Student: What chemical problem does this site pose? The target is an ESAT-6-like protein from an unclassified Microbacterium, possibly just one domain of it.

Tutor: It presents a long helical surface of leucines, isoleucines, methionine and aromatic rings, interspersed with polar and charged groups. A binder has to cover the greasy parts while accommodating the polar ones. Every structure and outcome here is computed, and none has experimental support.

Student: The target sequence is: MSDLRVTPESLHAAAGRLRAESGRIDAALSGLDAEVSRLRGEWEGTAQVAYNNAQQQWSATLEQMRDALHRISTATDNIADDYVTADRASAARFG

The starting design, a 67-residue minibinder with two helices, is: SYIEKLKGALARPVKILEDLDEAAKGSDSEEIKNKFRDATEEVSAIASRANELLDELQEMIDEAENS

Predicted starting complex, target first:
């Protein structure tokens, strides 16, 4: 099992890692687009059309992943903030 | 290959979310448990579709190189 524990620090760290992975997906998408464009320039007619259609599908799917990771990262930060609020309320009884 | 690099890049966020989903199972909050389960399911489904498309790309490349 993972050693991840649900604490404000671990949630903010996970949110940051999801943001970093979203950036890596965006960079990889740019690299794939460039590589497919180079290959397409070497091919003719029907093969070019097939690659253009496939490229549109990859781009849409990878953009969907990038967007989902950003949204989920923000929600994870919000949940972490809720944990900080509850923890401070408990600690305030002593101090 | 570049396709293998992309498959690796898709797997990391799935693992991060699977770990969060597992950790969240201990929460008393049904909202938190549902949010991480739903997030994991969503990202896993997107990754599965992306992997299928990358497999199709590899086949197209293989066929063009053998033509």
């Amino acid at each position: 099992m993972s050693d991840l524990r649900v604490t404000p620090e671990s949630l903010h760290a996970a949110a940051g890692r999801l943001r970093a992975e979203s950036g890596r997906i965006d960079a990889a998408l740019s690299g794939l687009d460039a590589e497919v464009s180079r290959l397409r320039g070497e091919w003719e007619g029907t093969a070019q059309v097939a690659y253009n259609n496939a490229q549109q599908q990859w781009s849409a799917t990878l953009e969907q992943m990038r967007d989902a990771l950003h949204r989920i990262s923000t929600a994870t930060d919000n949940i972490a903030d809720d944990y900080v609020t509850a923890d401070r309320a408990s600690a305030a009884r002593f101090g | 290959s570049y396709i293998e690099k992309l498959k690796g890049a898709l797997a990391r966020p799935v693992k991060i979310l699977e770990d969060l989903d597992e950790a969240a199972k201990g929460s008393d909050s049904e909202e938190i448990k549902n949010k991480f389960r739903d997030a994991t399911e969503e990202v896993s489904a997107i990754a599965s579709r992306a992997n299928e498309l990358l497999d199709e790309l590899q086949e197209m490349i293989d066929e063009a190189e053998n033509s």

Each candidate modifies the best design so far. What happens with I32→L and I46→L? Binder I32 rests against target I79 and Y83, and binder I46 against target Q64 and M65.

Tutor: The calculation disfavors the pair, so the starting design stays. No reliable pose emerges. Leucine is about as greasy as isoleucine but branches farther from the backbone, so shape may matter at either position.

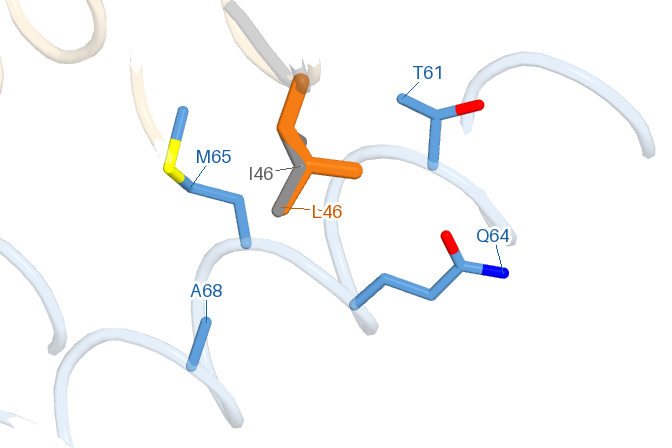
Binder I46→L near target T61, Q64, M65 and A68, with the old side chain gray, the new one orange and target residues blue. In every panel, a dashed line is a polar contact in that particular model; the text goes by what most predictions agree on, which may be fewer bonds.

Student: How about I16→F, S27→L and I61→W? I16 lies against target R17 and L18, S27 grazes target Y83 from the binder's loop, and I61 meets target L39 and Y51.

Tutor: This is a poorer predicted binder, with an uncertain placement, and it is dropped. Every substitution adds bulk, so crowding is plausible, though none can be singled out.

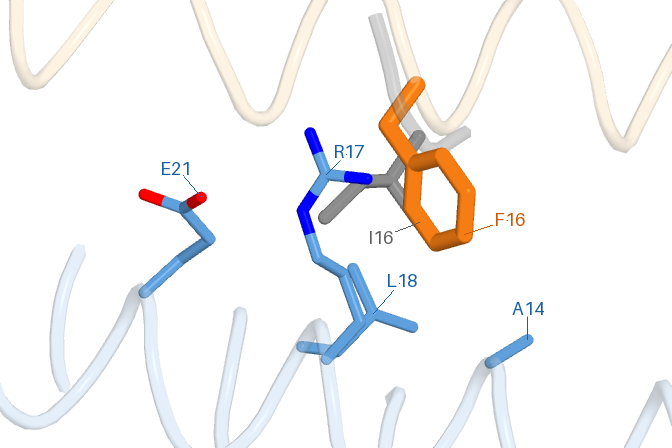
Binder I16→F with target A14, R17, L18 and E21.

Student: And K5→Q with K35→A? K5, in the first helix, has no persistent target contact, while K35, in the second, leans on target I79.

Tutor: The modelled interface improves, and this becomes the best design so far. Binder Q5 just brushes target A28, and binder A35 only skims target I79. Such light contacts explain little. Removing positive charge beside a greasy surface might help, but the two substitutions are not separated.

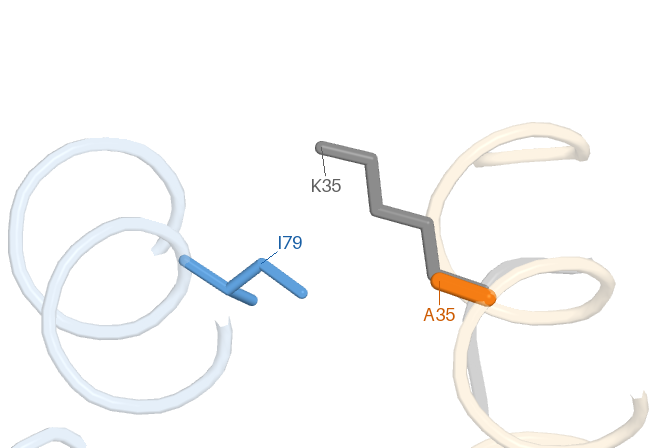
Binder K35→A beside target I79.

Student: What about D19→L and R49→Q? D19 makes faint contact with target L4, and R49 lies against target T61.

Tutor: Together they are predicted to impair binding severely, and neither is kept. There is no dependable pose to inspect. Glutamine may fall short of arginine's reach, or losing the charges may unsettle the binder itself.

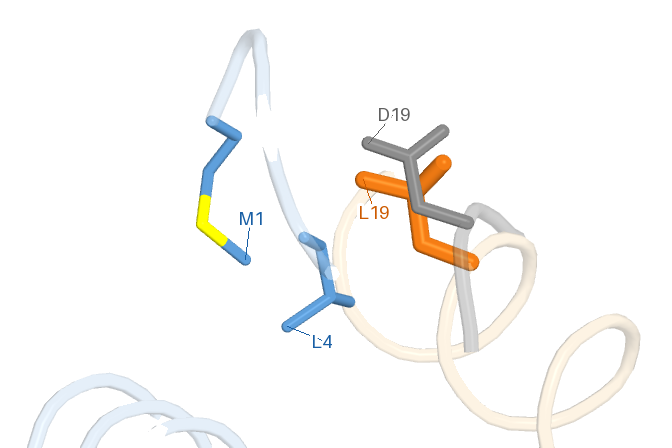
Binder D19→L near target M1 and L4.

Student: What does L10→Y do alone? The leucine sits against target L62 and M65.

Tutor: It is expected to reduce affinity sharply, so leucine stays. The tyrosine keeps target M65 and reaches I25 but gives up L62. Binder S27 gains a hydrogen bond to target Y83, which does not compensate. This hydrophobic patch probably suits a compact aliphatic side chain better than a long ring bearing a hydroxyl.

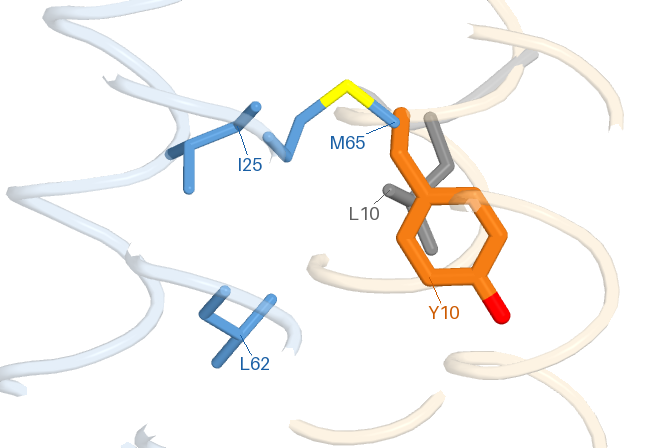
Binder L10→Y among target I25, L62 and M65.

Student: Take I32→F with L57→M. Binder I32 touches target I79 and Y83, and binder L57 touches target L32, V36, Y51 and W58.

Tutor: The modelled interface deteriorates greatly, and the candidate is discarded. The phenylalanine keeps the same partners. The methionine retains target Y51 and W58 but trades L32 and V36 for Q55. That trade could be costly, or the ring could fit badly at 32.

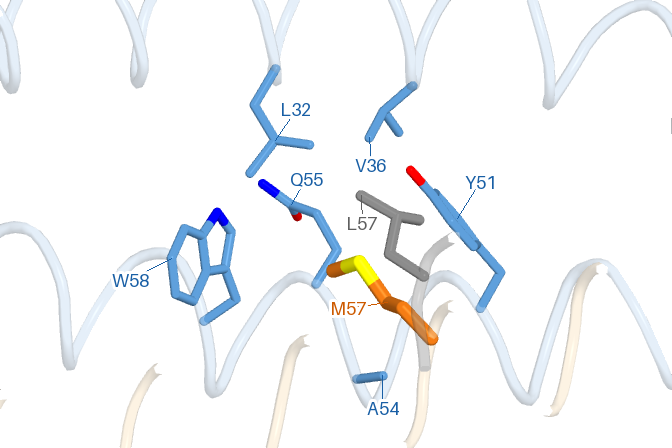
Binder L57→M with target L32, V36, Y51, A54, Q55 and W58.

Student: How do A47→E and L53→F fare? A47 lightly touches target M65, and L53 rests on target Q57 and W58.

Tutor: They make a poorer predicted binder and are not retained. The glutamate still only grazes target M65. The phenylalanine adds target T61 to the existing partners, but binder L6 loses target L32. Perhaps the ring shifts the helices, or the charge is unwelcome beside methionine.

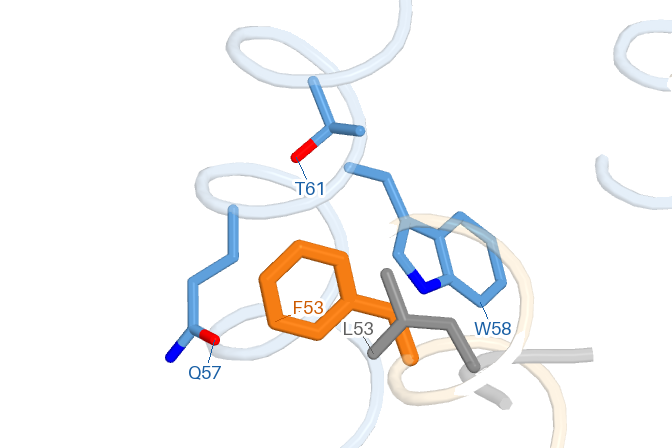
Binder L53→F against target Q57, W58 and T61.

Student: Consider Y2→F and A24→R. Y2 lies against target G31 and L32, while A24 is just within reach of target V6.

Tutor: The calculation strongly disfavors them, so both are left behind. With no trustworthy pose, I can only suggest that the tyrosine's hydroxyl matters, or that a long, charged arginine sits badly near valine.

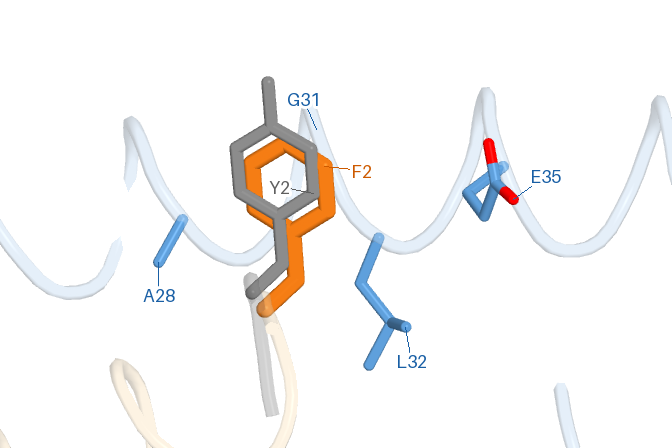
Binder Y2→F near target A28, G31, L32 and E35.

Student: What of A23→I, F36→V and L57→Q? A23 contacts target L4, and F36 contacts target L11, T76 and I79. L57 still meets target L32, V36, Y51 and W58.

Tutor: This combination is expected to enhance affinity greatly and becomes the best design so far. Binder I23 touches target L4 and V6, while binder V36 has no lasting target contact. Binder Q57 lies against target Y51, A54 and W58, and hydrogen-bonds to W58 and the backbone of Q55.

Binder Y2 also shifts, leaving target G31 for V36 and L39 and hydrogen-bonding to Y51. Binder L6 loses target A28, and binder L17 loses target I72. Glutamine may anchor this end by combining packing with polar bonds, and the smaller valine may let the helices settle, but the gain belongs to the set.

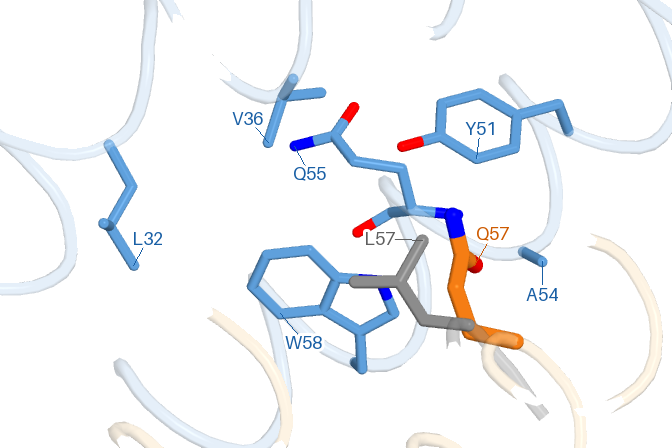
Binder L57→Q with target L32, V36, Y51, A54, Q55 and W58.

Student: And I23→A by itself? That isoleucine touches target L4 and V6.

Tutor: The reversion is favored by the calculation and is carried forward. Alanine keeps only target L4, while binder Y2 loses target L39 and binder Q57 loses target A54. Those losses don't explain the improvement, though a small side chain may sit more easily against this target loop. The preceding gain therefore appears to come from F36→V, L57→Q or both.

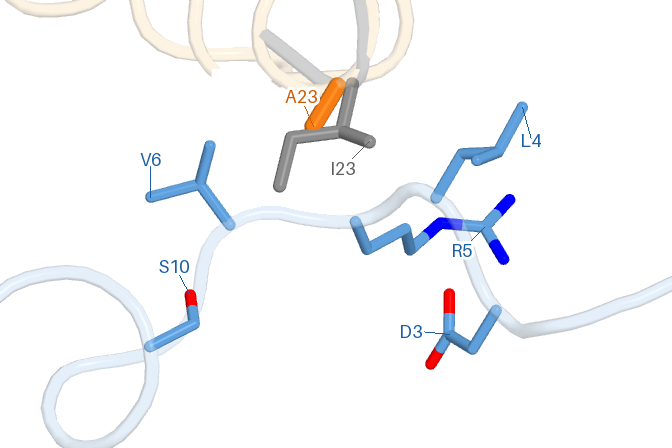
Binder I23→A beside target D3, L4, R5, V6 and S10.

Student: What happens with L10→R and V43→T? L10 contacts target L62 and M65, and V43 contacts target M65 and L69.

Tutor: The result is a much poorer predicted binder with no well-defined pose, and it is set aside. Both substitutions bring polar groups to the hydrophobic patch around target M65, where they would probably shed water without finding replacement partners.

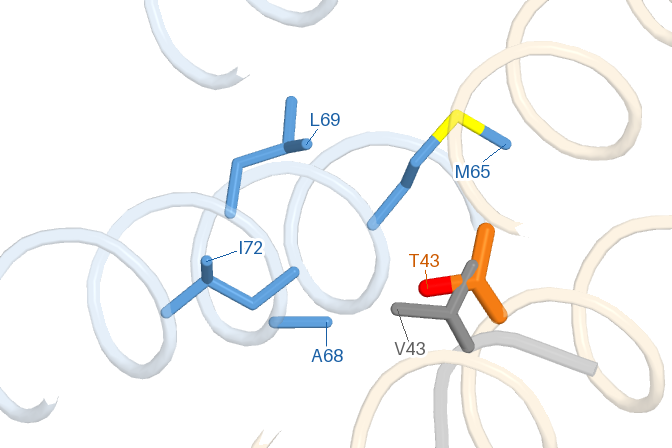
Binder V43→T near target M65, A68, L69 and I72.

Student: How about M60→Q and I61→L? M60 now rests on target W43, A50 and A54, while I61 only skims target L39, W43 and Y51.

Tutor: They are predicted to impair binding substantially and are not adopted. Binder L61 makes firmer contact with target W43 and Y51, but binder Q60 loses W43 and only brushes the alanines. Among other shifts, binder Y2 slips from target V36 and W58 back toward G31. Methionine's flexible, nonpolar chain probably covers the tryptophan better than an amide does, though the leucine may share responsibility.

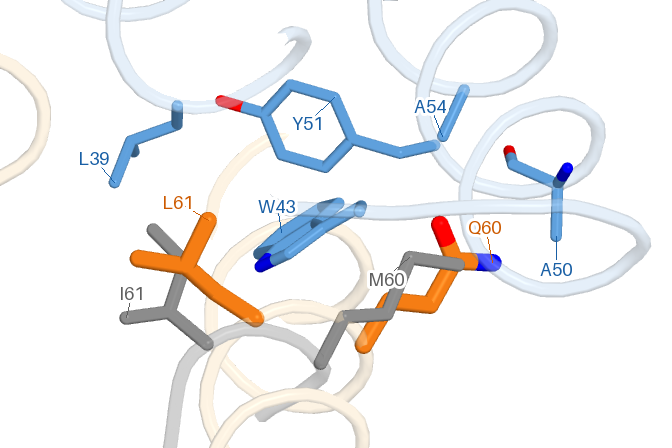
Binder M60→Q and I61→L with target L39, W43, A50, Y51 and A54.

Student: Take I32→L with Q57→L. Binder I32 now touches target V6, I79 and Y83. Binder Q57 lies against target Y51 and W58, hydrogen-bonding to W58 and the Q55 backbone.

Tutor: The modelled interface deteriorates markedly, so the best design so far stands. Binder L32 exchanges target Y83 for L11. Binder L57 touches target L32 and Y51 but cannot make the amide's hydrogen bonds. Binder Y2 again loses target V36 and W58, and binder L10 loses target L62. This fits an anchoring role for glutamine, although I32→L also appeared in an earlier disfavored candidate and could contribute.

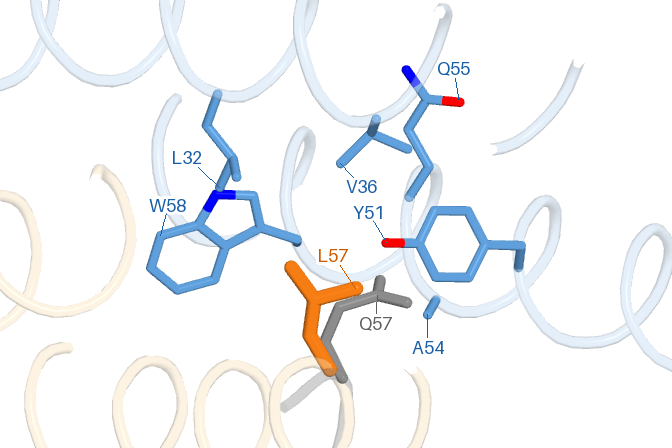
Binder Q57→L with target L32, V36, Y51, A54, Q55 and W58.

Student: What about Y2→V, A23→M and Q57→V? Y2 contacts target L32, E35, V36 and W58 and hydrogen-bonds to Y51. A23 touches target L4, and binder Q57 has the bonds just described.

Tutor: A large drop in affinity is expected, and nothing is kept. The pose is unresolved. Valines can supply neither the tyrosine's ring nor the hydrogen bonds around target Y51 and W58, and methionine may crowd the loop.

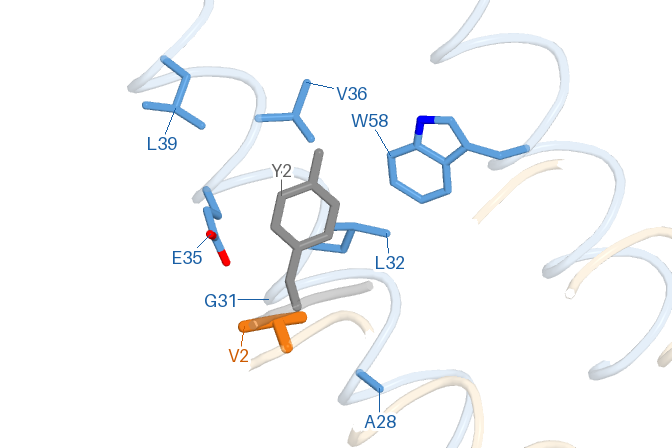
Binder Y2→V near target L32, E35, V36, L39 and W58.

Student: And I46→V with L53→V? I46 meets target Q64 and M65, and L53 meets target Q57 and W58.

Tutor: This pair is heavily disfavored by the calculation and is dropped, with no credible placement on the target. Each valine is a carbon smaller than the residue it replaces, which may leave gaps along the second helix.

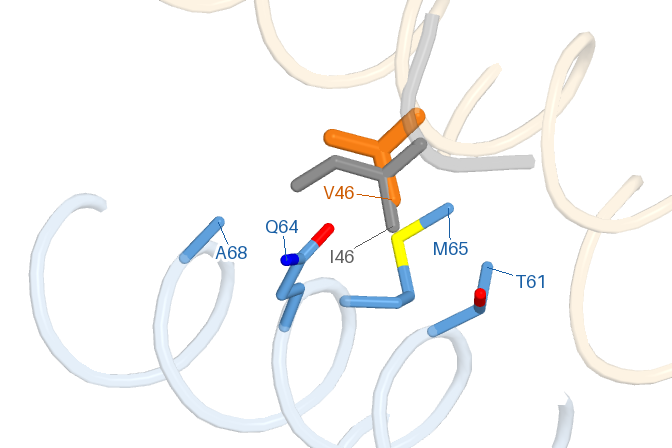
Binder I46→V near target T61, Q64, M65 and A68.

Student: How do R12→N, A23→S and V43→F fare? R12 forms a salt bridge with target E21, though it is also near the like-charged R24. A23 touches target L4, and V43 touches target M65 and L69.

Tutor: They give a far poorer predicted binder and are not kept. Binder N12 hydrogen-bonds to target E21 but cannot form the salt bridge. Binder S23 only grazes target L4, R5 and V6, and binder F43 adds target I72. Farther away, binder Y2 loses target W58 and binder M60 loses target W43. The missing charge pair or a ring wedging the helices apart could be responsible.

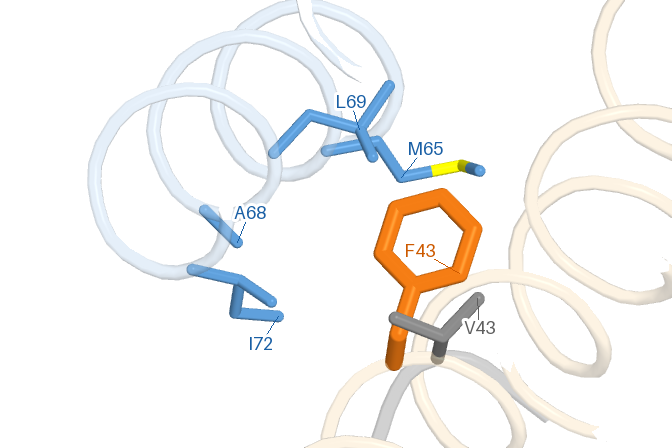
Binder V43→F among target M65, A68, L69 and I72.

Student: Which design is best overall?

Tutor: The one carrying K5→Q, K35→A, F36→V and L57→Q. It is a far better predicted binder than the start, and its interface is modelled with confidence.

Its sequence is: SYIEQLKGALARPVKILEDLDEAAKGSDSEEIKNAVRDATEEVSAIASRANELLDEQQEMIDEAENS

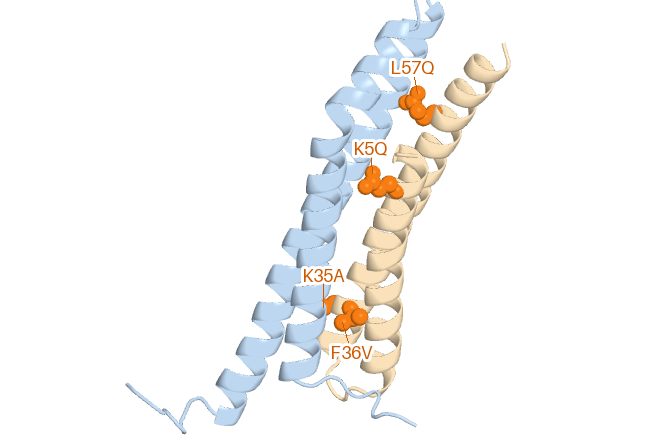
The final complex, with the target pale blue, the binder pale orange and side chains that differ from the start as orange spheres.

Student: So what does this target want from a binder?

Tutor: The predictions favor hydrogen-bonding side chains around target Y51 and W58, namely tyrosine at binder position 2 and glutamine at 57, with binder M60 covering target W43. Along the middle they favor medium aliphatic residues, binder L6, L10, V43, I46 and L53, against target W58, L62, M65 and L69. Binder I32 covers target I79 and Y83, while binder R12 and E42 pair with target E21 and R71. Small residues appear to suit positions 23, 35 and 36.

They argue against new aromatic rings in the aliphatic stretch, polar groups facing target M65, and shortening both 46 and 53. Only tyrosine at 10 and the choice of alanine over isoleucine at 23 are examined alone, so the other preferences remain inferences from combined substitutions and modelled contacts.